# Editing a Minibinder Against Multiubiquitin

Target, multiubiquitin from Bradyrhizobium erythrophlei (possibly a single domain): MEHLNHENDHGGERREFTIKIAVNGVADEWHHHRITYEEVVALAFPTGPTGGDVRYSVSWTKPDGQEGSLRPGHSIDVVKDMEFDVRNTDKS

Starting design, a helical minibinder of 92 residues: QKKKKKKAKAKKMSPKDQVKYLRRLLKYYQRRYRKRARYYREDAAEIRRKGDKSPDRLRNLRNMGNYNRKLKAKIRRLRRALRAAIRALRRQ

Structure prediction before any mutation:
């Protein structure tokens, strides 16, 4: 048994596809070109989108100042530094 | 047949464009900060009024506050940069 060439492929800068985002002020990394309403809500409230009576409004802001909303069952293209605000819209 | 030498121009933003860029950026973060500070105060008041002890809501409120402080610091830094850029523009 002779020497095995143990070559570590040191491609160390192999970056998976990632896009930096923030949800309710918490930085996160997203690994897809799109994100759904349900995924954004789960990032904001991991223990608890619950019940049919709990509603979340999801809005987004891009660094260029564009703003919009994301509705249940819909998705949106993710851009770098995109910010999401997830708010519980329970009636008082 | 001699080609005109094209000097590689240094890639730098003109002073006028730098001021314009910083003003736009400052407006964006100021608007963002005011909106998020308002959301923080509204959510904090609701949590206190209802005695809401949801771990997700309390954690979210803390994260919002931390992010808002970072935004405020960013705005102060941008204001200083903008003043410096304006002074540089006036010297030309």
């Amino acid at each position: 048994m002779e020497h095995l060439n143990h070559e570590n492929d040191h491609g160390g800068e192999r970056r998976e596809f990632t896009i930096k985002i923030a949800v309710n002020g918490v930085a996160d990394e997203w690994h897809h070109h799109r994100i759904t309403y349900e995924e954004v809500v789960a990032l904001a409230f991991p223990t608890g989108p619950t019940g049919g009576d709990v509603r979340y409004s999801v809005s987004w802001t891009k660094p260029d100042g564009q703003e919009g909303s994301l509705r249940p069952g819909h998705s949106i293209d993710v851009v770098k530094d995109m910010e999401f605000d997830v708010r519980n819209t329970d009636k008082s | 047949q001699k080609k005109k030498k094209k000097k590689a121009k240094a890639k730098k933003m003109s002073p006028k464009d730098q001021v314009k860029y910083l003003r736009r950026l400052l407006k964006y973060y100021q608007r963002r900060y005011r909106k998020r500070a308002r959301y923080y105060r509204e959510d904090a008041a609701e949590i206190r009024r209802k005695g809401d002890k949801s771990p997700d809501r309390l954690r979210n409120l803390r994260n919002m506050g931390n992010y808002n402080r970072k935004l405020k610091a960013k705005i102060r830094r941008l204001r200083r940069a903008l003043r410096a850029a304006i002074r540089a523009l006036r010297r030309q």

The target site includes strands carrying acidic Glu67, Glu83 and Asp85, polar Thr61 and Asn88, and basic Arg87. It also takes in loops at Asn24 and Gly25 and from Phe45 to Pro49. All structures and effects on binding described here are computed predictions, not laboratory measurements.

## D56V

Problem: Binder Asp56, in helix 3, has no assignable contacts because the starting design lacks a reliable placement on the target. Is this binder improved by D56V?

Solution: It appears not; predicted binding worsens. The variant cannot be placed reliably either, so contacts offer no explanation.

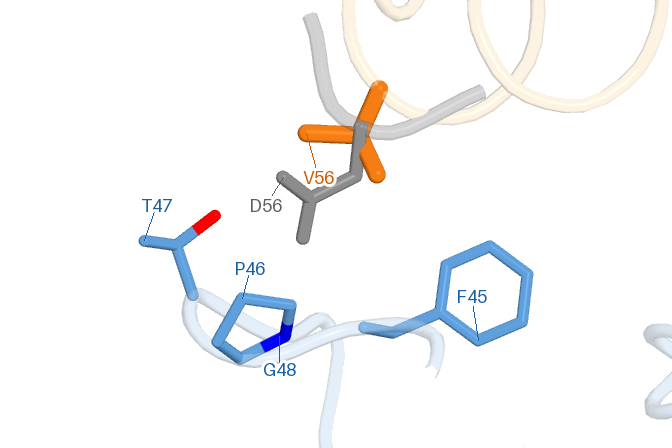
D56V, with the old side chain gray, the new one orange, and target Phe45, Pro46, Thr47 and Gly48 blue. In every panel, a dashed line is a polar contact in that particular model; the text counts only contacts that most of the models share.

## K5E and R32Y

Problem: Binder Lys5 (helix 1) and Arg32 (helix 2) have no established partners. Evaluate how K5E and R32Y affect this binder compared with the running best.

Solution: The variant probably underperforms. Its placement stays uncertain, and neither edit can be blamed alone.

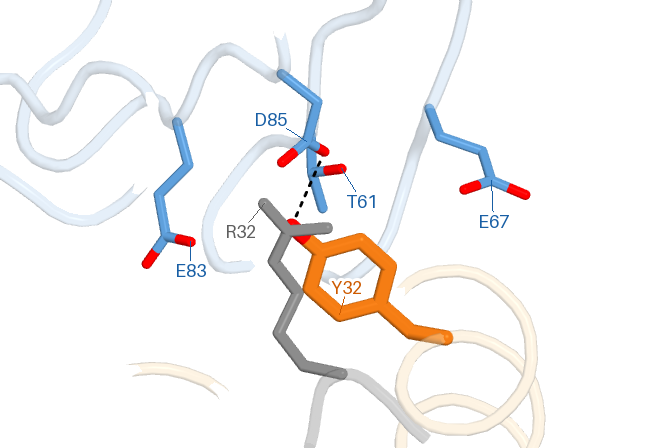
R32Y with target Thr61, Glu67, Glu83 and Asp85.

## E42R

Problem: Binder Glu42 lies in helix 2, its contacts unknown. Is binding lower or higher after the charge reversal E42R?

Solution: Lower, by prediction. No dependable arrangement emerges to show why.

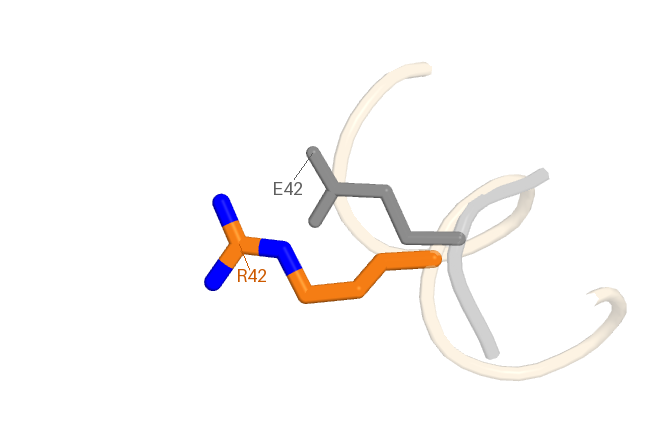
E42R, with the old binder laid onto the new pose and no target residue close enough to draw.

## D56P

Problem: Binder Asp56 still has no defined partners. Is this binder improved by D56P?

Solution: It appears not; computed binding weakens, and the placement remains unresolved. Proline can disturb a helix, but valine also does worse here, so losing aspartate may be what matters.

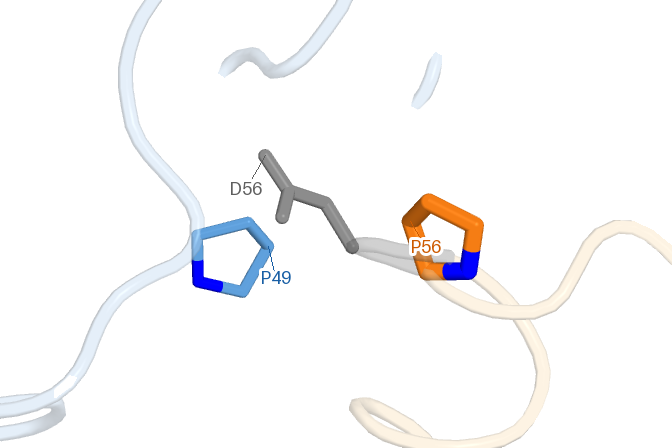
D56P with target Pro49, the old binder laid onto the new pose.

## S54N and R57K

Problem: Binder Ser54 (in a loop) and Arg57 (helix 3) lack reliable contacts. Evaluate S54N and R57K against the running best, still the starting design.

Solution: The variant probably outperforms it, and both edits carry forward. The binder now has a defined position, with Lys57 resting against target Asn88 and Asn54 grazing target Gly48 and Pro49. Either edit, or both, could be responsible.

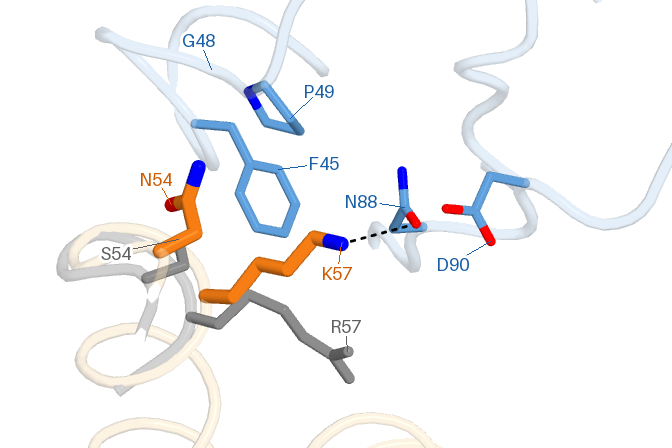
S54N and R57K with target Phe45, Gly48, Pro49, Asn88 and Asp90.

## K35N

Problem: Binder Lys35, in helix 2, forms a salt bridge with target Glu67. Is binding lower or higher after K35N?

Solution: Predicted binding is lower, so lysine stays. The variant loses its defined position. A long, positive side chain may suit these acidic strands better than a short, neutral one.

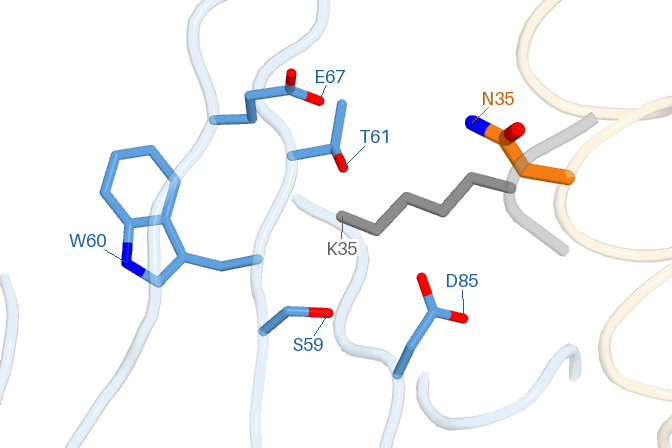
K35N with target Ser59, Trp60, Thr61, Glu67 and Asp85.

## R36H

Problem: Binder Arg36, in helix 2, forms salt bridges with target Glu83 and Asp85. Is this binder improved by R36H?

Solution: It appears so, by a large predicted margin, and the edit is kept. His36 lies against target Asp85 and hydrogen-bonds to it. Binder Asn60 gains a hydrogen bond to the backbone of target Ala44 but leaves target Phe45, while binder Lys35 loses its bridge to target Glu67. A smaller, mostly uncharged side chain may let the helices settle better, outweighing the lost salt bridges.

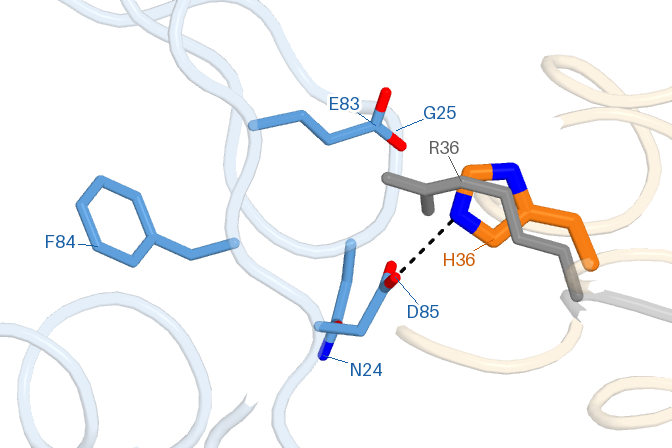
R36H with target Asn24, Gly25, Glu83, Phe84 and Asp85.

## D56L

Problem: Binder Asp56 now rests against target Phe45 and Pro46 and hydrogen-bonds to the backbone and side chain of target Thr47. Evaluate how D56L compares with the running best.

Solution: It probably underperforms by a wide margin and is dropped. No reliable placement remains. Leucine is similar in shape, but its side chain cannot hydrogen-bond, which likely removes an anchor on this target loop.

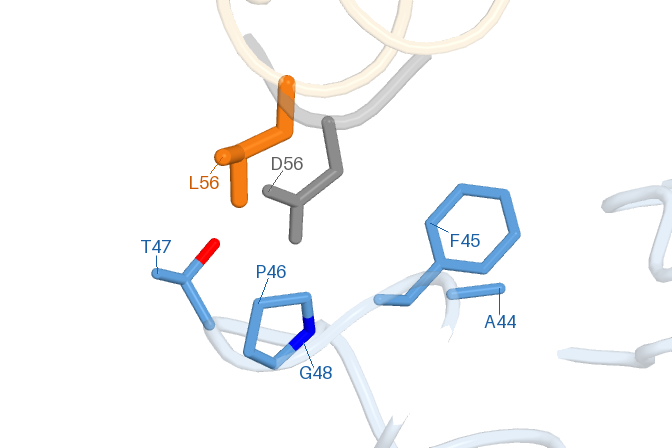
D56L laid onto the earlier design's pose, with target Ala44 through Gly48.

## Y67N

Problem: Binder Tyr67, in helix 3, lies on target Gly25 and hydrogen-bonds to target Glu83. Is binding lower or higher after Y67N?

Solution: Much lower, as modelled, so tyrosine stays. Asn67 still meets target Gly25 but loses the hydrogen bond, probably because it is too short to reach.

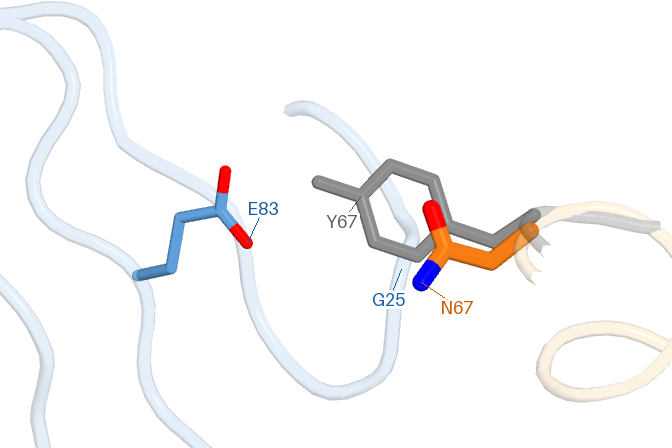
Y67N with target Gly25 and Glu83.

## Y67K

Problem: Binder Tyr67 contacts target Gly25 and the acidic Glu83. Is this binder improved by Y67K?

Solution: It appears not; predicted binding worsens sharply, and the edit is dropped. The placement becomes uncertain. Lysine offers length and a complementary charge, so its failure alongside asparagine suggests that the site prefers a rigid ring holding a hydroxyl in place.

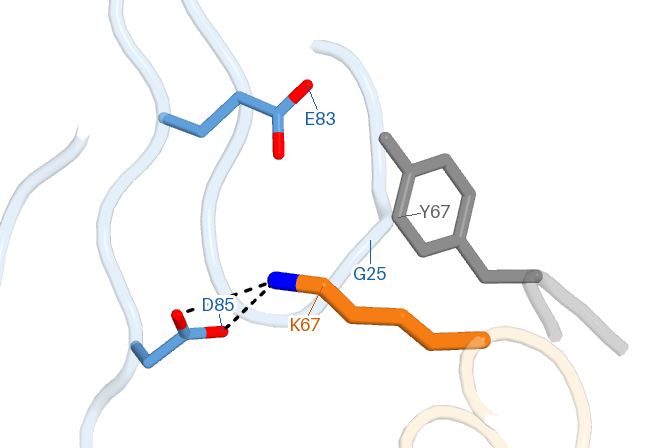
Y67K with target Gly25, Glu83 and Asp85.

## M64I

Problem: Binder Met64, in helix 3, only brushes target Asn24. Evaluate how M64I affects this binder compared with the running best.

Solution: The variant probably outperforms the running best and replaces it. Ile64 touches target Asn24 just as lightly, while binder Asp56 gains packing against target Thr47. The local contact does not explain the gain, which may be indirect.

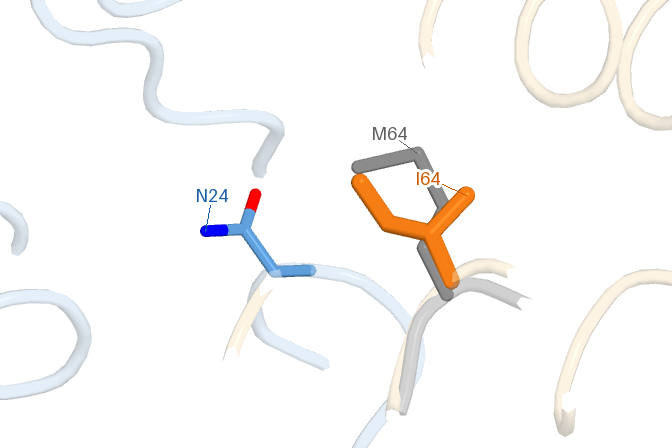
M64I with target Asn24.

## Q1M

Problem: Binder Gln1, in the loop that opens the chain, makes no lasting target contact. Is binding lower or higher after Q1M?

Solution: Neither; predicted binding is essentially the same, and glutamine stays. Met1 finds no steady partner either, presumably because it lies outside the interface.

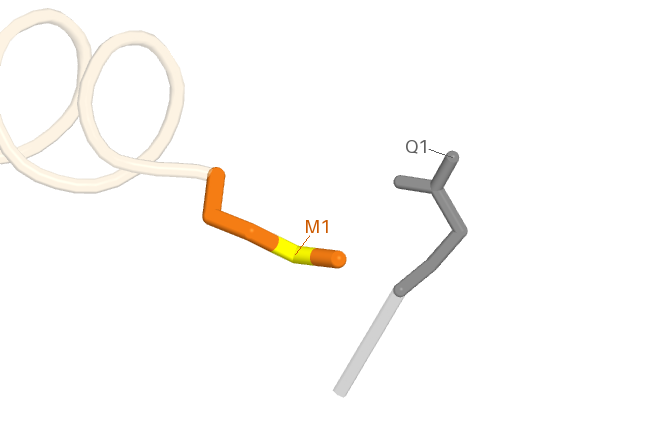
Q1M, with the old binder laid onto the new pose and no target residue near enough to show.

## H36M

Problem: Binder His36 sits against target Asp85 and hydrogen-bonds to it. Is this binder improved by H36M?

Solution: It appears so; computed binding improves, and the edit carries forward. Met36 keeps the packing without the hydrogen bond. Binder Lys57 gains a hydrogen bond to target Asn88 and binder Ile64 settles against target Asn24, while binder Arg59 leaves target Pro46. The progression from arginine through histidine to methionine suggests that fit matters more here than polar pairing.

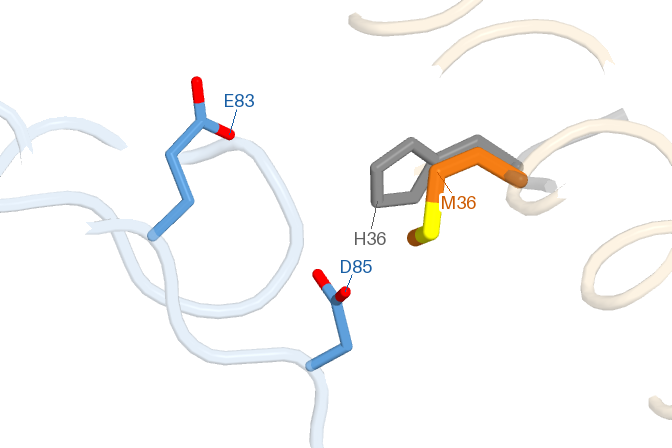
H36M with target Glu83 and Asp85.

## Y28I and D56A

Problem: Binder Tyr28, in helix 2, covers target Thr61, Pro63 and Gly65. Binder Asp56 rests on target Phe45 and Pro46 and hydrogen-bonds to target Thr47 and Gly48. Evaluate Y28I and D56A against the running best.

Solution: The variant probably underperforms severely and is dropped. Ile28 meets target Asp64 and Gly65, while Ala56 merely grazes target Thr47. Binder Arg32 loses packing against target Thr61 and Glu83, and binder Lys35 loses a hydrogen bond to target Ser59, although binder Asn60 gains contact with target Asn24 and Phe45. Losing the loop's hydrogen bonds plausibly hurts, but the two edits' effects cannot be separated.

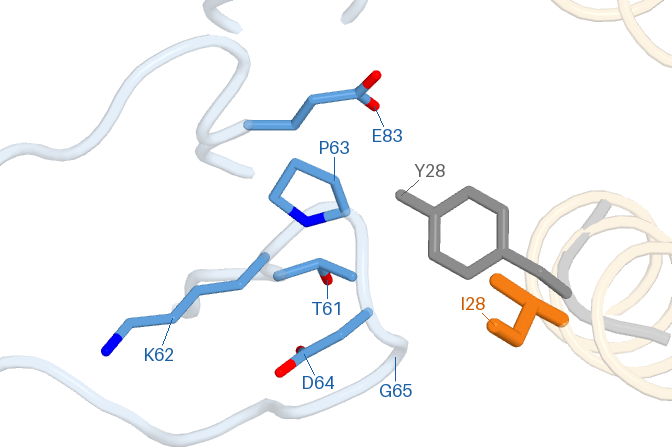
Y28I with target Thr61 through Gly65 and Glu83.

## E46T

Problem: Binder Glu46, in helix 2, skims target Asn88 and Asp90. Is binding lower or higher after E46T?

Solution: Neither; modelled binding is about the same, so glutamate stays. Thr46 has no consistent target contact, suggesting that this fringe position contributes little.

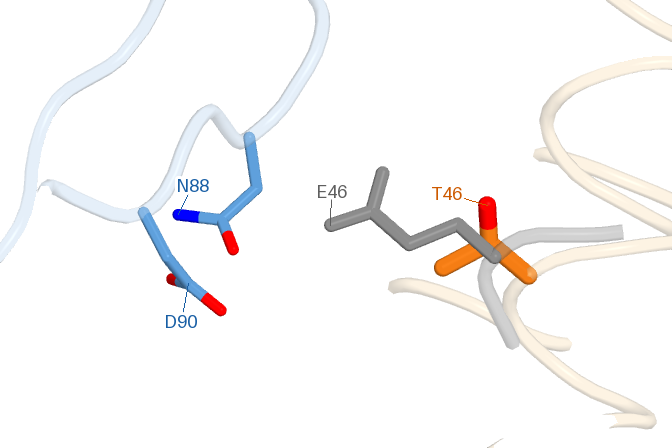
E46T with target Asn88 and Asp90.

## R32L and N60D

Problem: Binder Arg32 hydrogen-bonds to target Thr61 and forms salt bridges with target Glu83 and Asp85. Binder Asn60, in helix 3, hydrogen-bonds to target Asn24 and the backbone of target Ala44. Is this binder improved by R32L and N60D?

Solution: It appears not; predicted binding worsens greatly, and neither edit is kept. The binder loses its dependable placement. Leucine cannot form salt bridges, and aspartate lacks asparagine's hydrogen-bond donor, so either edit or both may be at fault.

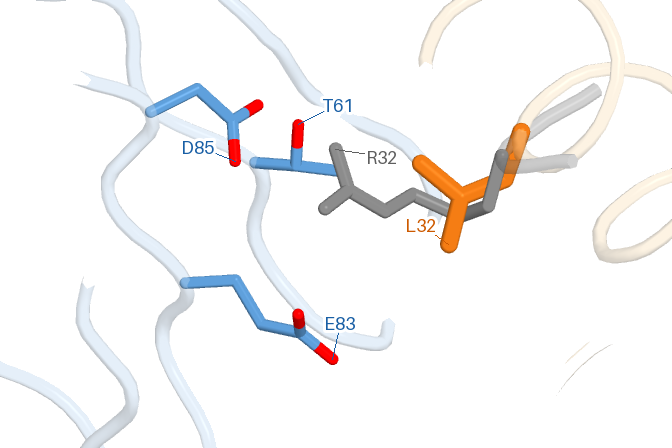
R32L laid onto the earlier design's pose, with target Thr61, Glu83 and Asp85.

## What this target wants

The best design overall: QKKKKKKAKAKKMSPKDQVKYLRRLLKYYQRRYRKMARYYREDAAEIRRKGDKNPDKLRNLRNIGNYNRKLKAKIRRLRRALRAAIRALRRQ

It carries R36M (by way of histidine), S54N, R57K and M64I. It is predicted to bind far better than the starting design, with a confidently modelled interface.

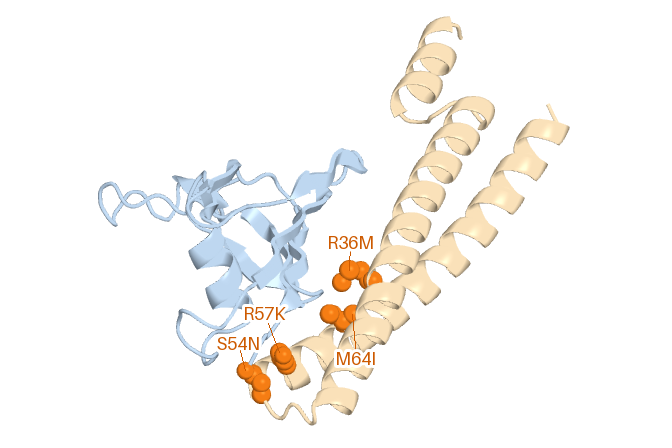
The final complex, with the target pale blue, the binder pale orange, and side chains that differ from the start as orange spheres.

On binder helix 2, the predictions favor charges that complement the target's strands. Binder Arg31 pairs with target Glu67, binder Arg32 with target Glu83 and Asp85, and binder Lys35 with target Asp85. Binder Glu42 and Asp43 pair with target Arg87, while binder Tyr28 and Tyr39 add aromatic packing. Most of these roles are read from the structure and not isolated by an edit. At binder position 36, uncharged methionine does best of the residues tried, despite its acidic neighbors on the target.

On binder helix 3, the predictions favor well-placed hydrogen bonds, most clearly from Asp56 to the target loop at Thr47 and Gly48, and from Tyr67 to target Glu83. Binder Asn60 adds bonds to target Asn24 and Ala44, and binder Lys57 to target Asn88. Isoleucine is preferred over methionine at binder position 64.

The predictions argue against nonpolar replacements for binder Asp56, against trading the ring of binder Tyr67 for an amide or a charge, and against shortening binder Lys35 to asparagine. They also disfavor removing the charge at binder position 32 together with the donor at 60. Edits at peripheral binder positions such as 1 and 46 are expected to change little.